Target, ABC-three component system middle component 7 from Fibrobacter: MNLPDKFTTFNDSSLSKIPIVLNGIRNGMCNPVMLWEEKKENFDNISEFVEVLDILFSVGKITMDEKRGVLEYAD

Starting antibody Fv, with heavy (HC) and light (LC) chains each numbered sequentially: VH: QVQLVQSGAEVKKPGASVKVSCKVSGYNFTFKIDHWVRQAPGKGLEWMGGFIRLLGSTIYAQKFQGRVTMTEDTSTDTAYMELSSLRSEDTAVYYCATARIFSLLSFIIGPWGRGTLVTVSS VL: QSALTQPPSASGSPGQSVTISCTGTSSIVGSLPKVSWYQQHPGKAPKLMIYEVSKRPSGVPDRFSGSKSGNTASLTVSGLQAEDEADYYCSSYDKALDQQVFGTGTKVTVL

The predicted pose of the binder on its target:
Amino acid sequence: MNLPDKFTTFNDSSLSKIPIVLNGIRNGMCNPVMLWEEKKENFDNISEFVEVLDILFSVGKITMDEKRGVLEYAD
Amino acid sequence: QVQLVQSGAEVKKPGASVKVSCKVSGYNFTFKIDHWVRQAPGKGLEWMGGFIRLLGSTIYAQKFQGRVTMTEDTSTDTAYMELSSLRSEDTAVYYCATARIFSLLSFIIGPWGRGTLVTVSS
Amino acid sequence: QSALTQPPSASGSPGQSVTISCTGTSSIVGSLPKVSWYQQHPGKAPKLMIYEVSKRPSGVPDRFSGSKSGNTASLTVSGLQAEDEADYYCSSYDKALDQQVFGTGTKVTVL
């Protein structure tokens, strides 16, 4: 049975929360600490928020300006 | 190459605190977690918590909530774990470990330090 | 106390296969996409052998394989060799507690 590969990749609830994070960044909440504090009620826990960031980085939707410490939307 | 160098062994009395350091070299990523894992003699691995560098935030295992503090000095790439109100059952080897990055497909702990023995005895 | 239960020991002769189970609740193994396995020789730090249920890091021989079914993950060590004698731990994320967990550990003996 090969269903585990699909289930080992993502939490379904994390995928549904991508718009929350992405829209926050698009609307100027690009400091990661501020984004978490503003949006944390939408997440079960901080690990879920970090997983959403990881997804967005992995698919190339966001990048990081490390000198300024901010997230950037990569259209 | 990543190298984790931990502080030396410590002997403590019950009720004291211990602060273990873990210097990370050859590894400089914004998206890292510093994990702390302990192992009592002859026992299994026990995850204590992690420090999320990007957020300056921590996740502590419930068992240690209120007794543990995990921090990082980013100027020296040194992680710290402080455990307070020590008891004899806190005698263990304390490992630091780091994850290079959250990746889409992995939930990995490592590479690991060599461990720091903390002995709590009266 | 660990929410991931492993048998305390397993054994096999050289060349045989040994399978180690790791059983948790649906909130840990069944619903979560990520299970890892670690090998630990005496006096050494753990070494990652399997991540994301079945993937091997570079340098880990293909005789180490992993799988998951329901609430149980499995590590199989085929072609058993003397250096495979070690303690093995599964690890996963406990969503209910928002923490990483290690299994109870399995000592593998090569006969």

All structures and binding outcomes here are computer predictions, not measurements.

## Mutant 1

What happens when HC F31Y/I52Q/F102Y adds a polar group to each heavy-chain CDR loop?

Result: The mutant ranks lower than the starting design, which remains the template. Originally, HC F31 rests against target F57, HC I52 against target I46 and V50, and HC F102 against target D54. Polar groups may suit this largely hydrophobic surface poorly, but the mutant has no reliable pose to confirm that.

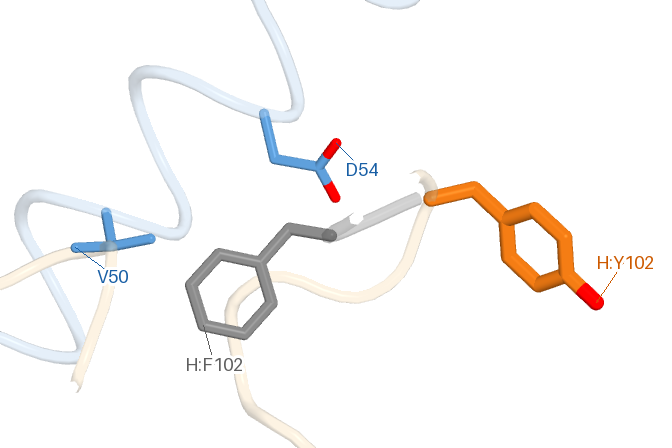
HC F102Y laid onto the template's pose near target V50 and D54, with the old side chain gray, the new one orange and target residues blue. Throughout, dashed lines are the polar contacts of just the one model drawn; a bond that most other predictions lack is treated as absent in the text.

## Mutant 2

Can isoleucine stand in for a CDR-H1 phenylalanine, as in HC F31I?

Result: This swap is computed to be unfavorable. Although the new pose is uncertain, hydrophobicity alone seems insufficient here: a flat ring may cover target F57 better than a branched chain.

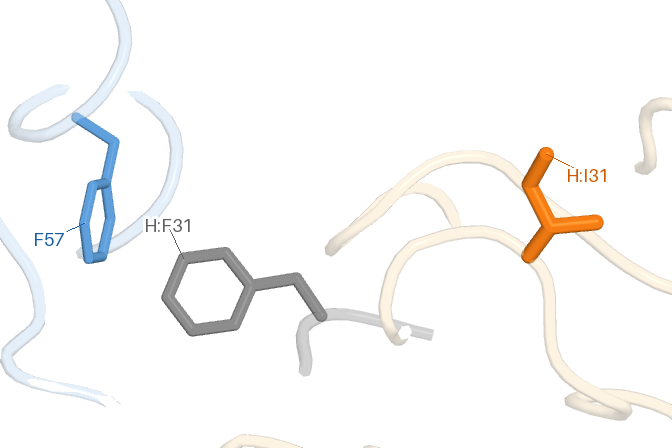
HC F31I laid onto the template's pose beside target F57.

## Mutant 3

How does HC F102Q/S103I in CDR-H3 fare alongside LC P33D in CDR-L1?

Result: It ranks lower. In the template, HC F102 packs against target D54, the HC S103 backbone hydrogen-bonds to that aspartate, and LC P33 meets target T9. Trading two rings for polar side chains may cost packing, but the mutant cannot be placed with confidence.

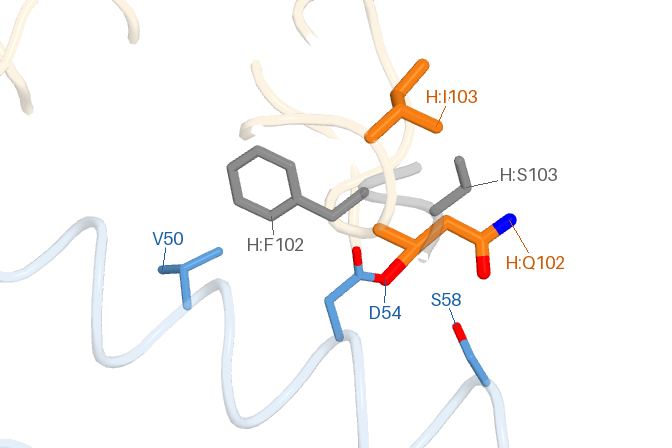
HC F102Q/S103I with target V50, D54 and S58.

## Mutant 4

What if HC F31Y is paired with LC L32V/S54A, in CDR-L1 and CDR-L2?

Result: The combination is computed to be unfavorable and yields no dependable pose. Beforehand, LC L32 only grazes target N11, and LC S54 has no lasting contact. That casts suspicion on the hydroxyl added at HC 31, without isolating it.

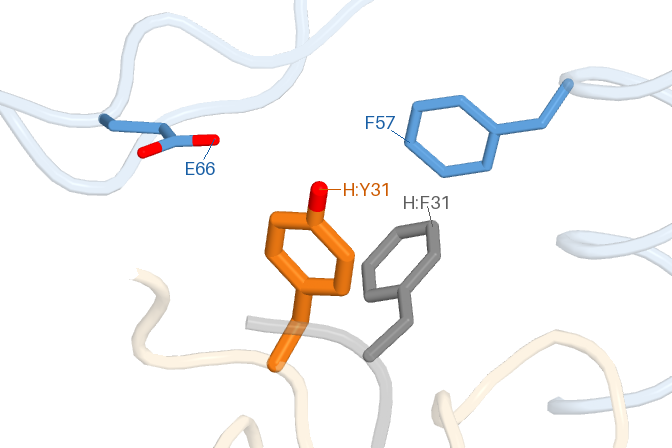
HC F31Y with target F57 and E66.

## Mutant 5

Are hydrophobic residues in CDR-H1 and CDR-H2 interchangeable, as in HC F31L/I52F/L54I?

Result: This set ranks lower. Besides altering the partners of target F57, I46 and V50, it replaces HC L54, which lies against target P32 and M64. Shape probably matters, though no trustworthy pose shows which swap fits badly.

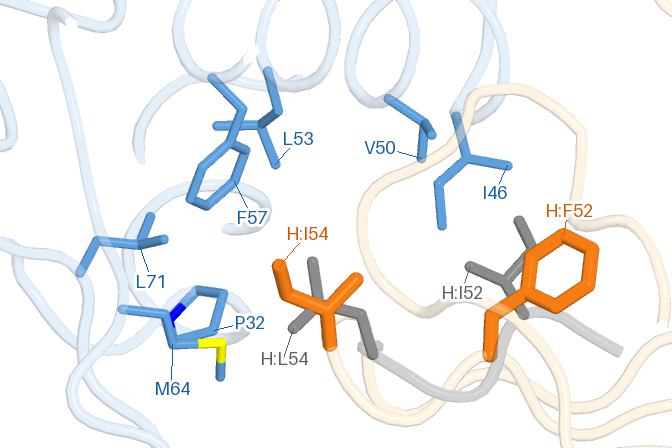
HC I52F/L54I with target P32, I46, V50, L53, F57, M64 and L71.

## Mutant 6

What does shortening one CDR-H2 side chain through HC L54V do?

Result: The mutant ranks higher and becomes the template. Valine keeps the contact with target P32 but gives up target M64, and the pose shifts. HC F31 now reaches target P32, while HC T30 gains backbone-mediated hydrogen bonds with target E66. The smaller side chain plausibly lets neighboring CDR-H1 settle closer.

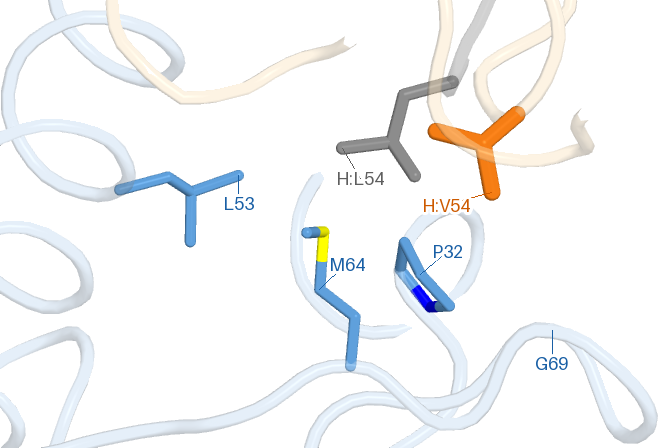
HC L54V with target P32, L53, M64 and G69.

## Mutant 7

Does HC N28I in CDR-H1, together with LC K34Y in CDR-L1, help or hurt?

Result: The pair is computed to be unfavorable. HC 28 makes no stable contact either way. LC 34 exchanges packing against target F10 for a hydrogen bond to target E51, which HC L105 now also touches. These contacts do not clearly explain the decline.

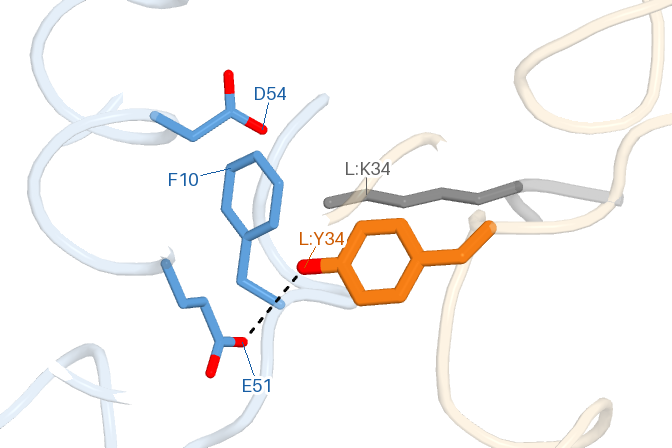
LC K34Y with target F10, E51 and D54.

## Mutant 8

What follows from HC L104V/L105H in CDR-H3 plus LC Y93H in CDR-L3?

Result: The trio ranks higher and is carried forward. The leucines' contacts, HC 104 with target V50 and D54 and HC 105 with target S47, disappear, while LC 93 still just brushes target S47. Also lost are the HC R100 salt bridge to target E66 and the packing of HC F31 and LC K34 against target P32 and F10, respectively.

In return, HC Y27 hydrogen-bonds to target E66, and the HC F102 backbone to target D54. The loops may sit better, but no single swap can take credit.

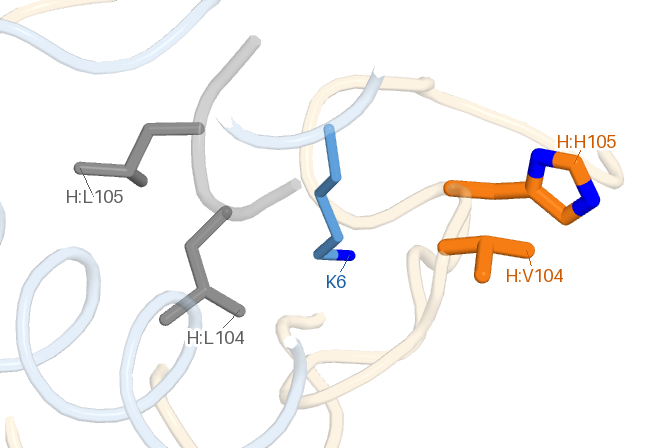
HC L104V/L105H near target K6, with the old binder laid onto the new pose.

## Mutant 9

What do two tyrosines, HC F29Y/S106Y in CDR-H1 and CDR-H3, contribute?

Result: The ranking is about level, so the template stays. Either ring at HC 29 lies against target E66. HC 106 goes from skimming target D54 to contacting target V50 and S47, with a hydrogen bond to the latter, and HC F31 regains target P32. Extra contacts evidently need not improve predicted binding.

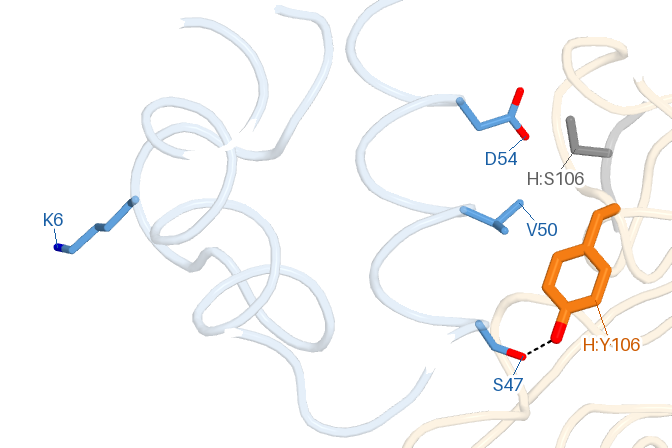
HC S106Y with target K6, S47, V50 and D54.

## Mutant 10

How does LC K34Y behave when accompanied by HC S106A?

Result: Together they are computed to be favorable, and both enter the template. The HC A106 backbone hydrogen-bonds to target D54. LC Y34 replaces lysine's salt bridge to target E51 with a hydrogen bond and packs against target N11 and E51. Elsewhere, HC F31, HC F107 and LC K95 gain packing with target P32, E51 and D44, respectively.

Since LC K34Y also appears in lower-ranking mutant 7, its value may depend on context, or the alanine may supply the benefit.

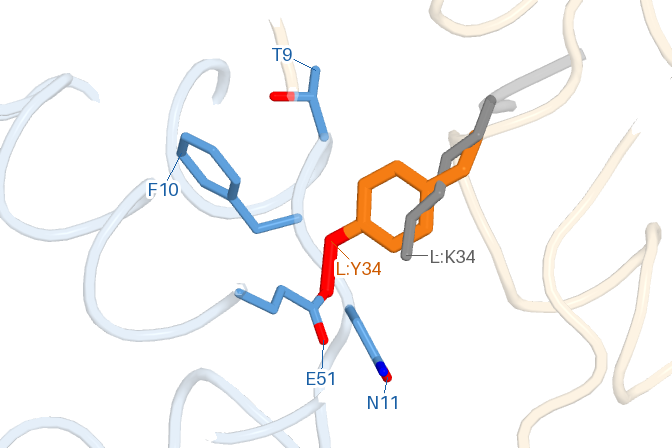
LC K34Y with target T9, F10, N11 and E51.

## Mutant 11

Where does HC F29S/T30V/A106L, spanning CDR-H1 and CDR-H3, land?

Result: It ranks lower than the template. HC S29 loses touch with target E66, and HC V30 packs against target M64 and E66 without threonine's hydrogen bonds. HC Y27 and F31 also lose their bonds to that glutamate, and HC F31 leaves target P32. HC L106 trades the backbone bond to target D54 for packing against target V50 and E51. The new packing apparently cannot offset these losses.

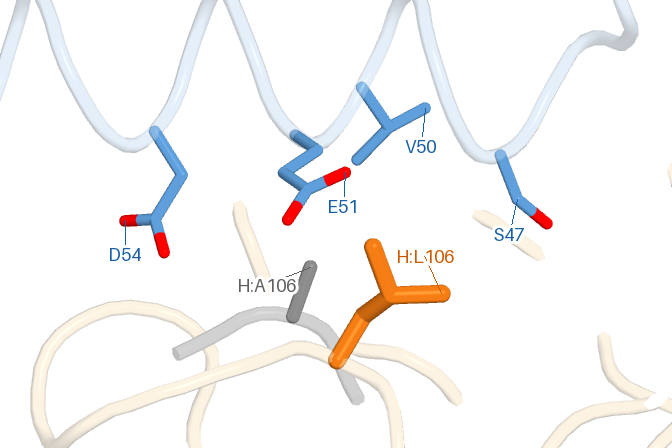
HC A106L with target S47, V50, E51 and D54.

## Mutant 12

What about HC T30V/A106L, leaving HC F29 in place?

Result: This too is computed to be unfavorable. HC V30 and L106 touch target E66 and E51, respectively, but both positions lose their hydrogen bonds. HC Y27 again releases target E66, and HC F107 leaves target E51. Valine resembles threonine in shape but has no hydroxyl, which may explain the drop, as may crowding by the leucine.

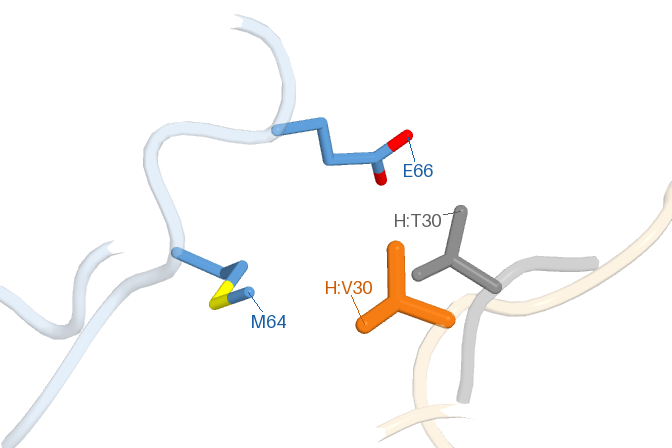
HC T30V near target M64 and E66, with the old binder laid onto the new pose.

## Mutant 13

What is the effect of HC F107E in CDR-H3 with LC L32I/D98K in CDR-L1 and CDR-L3?

Result: The mutant ranks far lower, with no reliable pose. In the template, HC F107 covers target S47 and E51, LC L32 meets target N11, and LC D98 touches target N45 while hydrogen-bonding to target S47. The new glutamate could repel target E51, and lysine cannot accept a side-chain hydrogen bond as aspartate can.

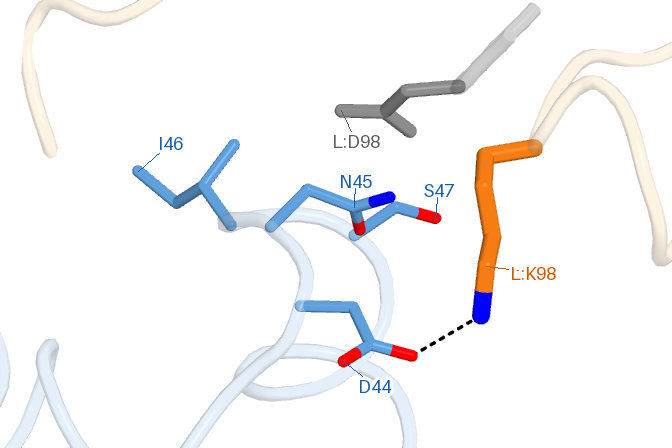
LC D98K with target D44, N45, I46 and S47.

## Mutant 14

How do polar swaps in each chain's first CDR, HC F29S and LC I28D, turn out?

Result: They are computed to be strongly unfavorable. The ring that lay against target E66 is gone, whereas LC I28 had no persistent target contact to lose. Either hydrophobic residue might support its own loop, but the pose is too uncertain to tell.

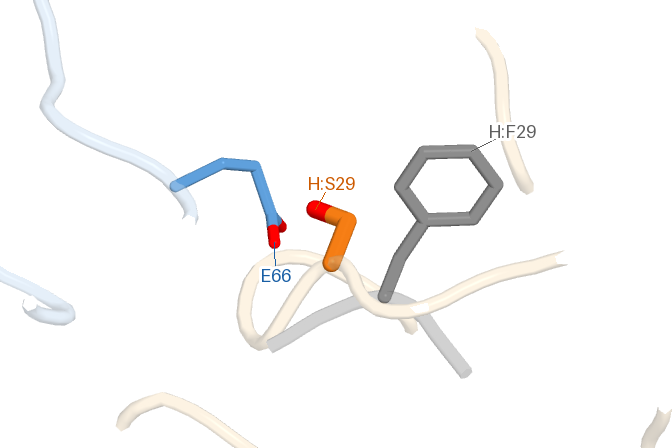
HC F29S laid onto the template's pose beside target E66.

## Mutant 15

What comes of changing only the light chain, with LC L32Q/P33V/D98E?

Result: The design ranks much lower. LC Q32 scarcely reaches target N11, and LC V33 keeps target T9 but loses target F10. LC E98 adds hydrogen bonds to the backbone of target I46 and S47. However, LC Y34 leaves target N11, and LC K95 loses its packing and salt bridge with target D44. The wider disruption seems to outweigh the local gain.

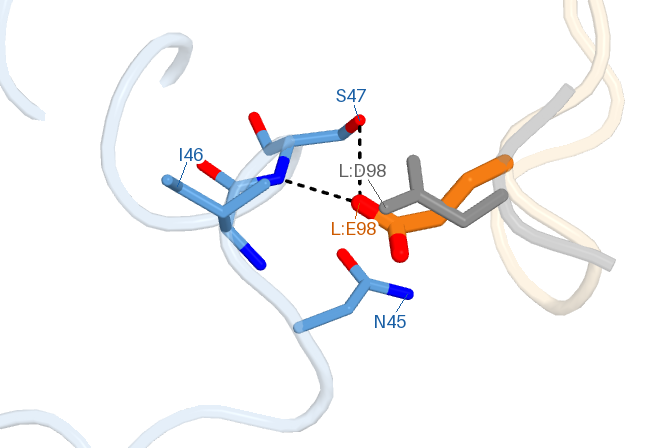
LC D98E with target N45, I46 and S47.

## What the predictions favor

The best design is mutant 10, carrying HC L54V/L104V/L105H/S106A and LC K34Y/Y93H. It ranks far higher than the start, and its interface is predicted with moderate confidence.

Final sequence: VH: QVQLVQSGAEVKKPGASVKVSCKVSGYNFTFKIDHWVRQAPGKGLEWMGGFIRVLGSTIYAQKFQGRVTMTEDTSTDTAYMELSSLRSEDTAVYYCATARIFSVHAFIIGPWGRGTLVTVSS VL: QSALTQPPSASGSPGQSVTISCTGTSSIVGSLPYVSWYQQHPGKAPKLMIYEVSKRPSGVPDRFSGSKSGNTASLTVSGLQAEDEADYYCSSHDKALDQQVFGTGTKVTVL

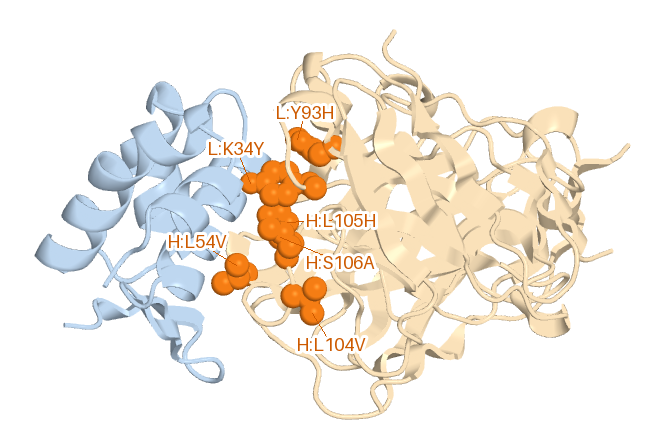
The final complex, with the target pale blue, the binder pale orange and side chains that differ from the start as orange spheres.

The predictions favor a well-fitted hydrophobic center. Phenylalanines at HC 31 and 102 cover the patch around target M64 and L71, while aliphatic HC I52, V54, L55 and I59 together cover target P32, I46 and V50. Modest size is favored at HC 54, and possibly at HC 106.

Around this center, the favored design holds target E66 with the HC F29 ring and hydrogen bonds from HC Y27 and T30, and target D54 with the CDR-H3 backbone. Aromatic HC F107 and LC Y34 meet target E51, and nonpolar LC L32 and P33 line target T9 to N11. Positive LC K95 pairs with target D44 and E48, and LC D98 hydrogen-bonds to target S47.

The predictions argue against replacing HC F31. On the evidence of combined swaps, they also disfavor losing the HC 29 ring or HC 30 hydroxyl, putting an acid at HC 107, and altering LC L32, P33 or D98. Above all, they favor preserving the whole interface over adding contacts at one position.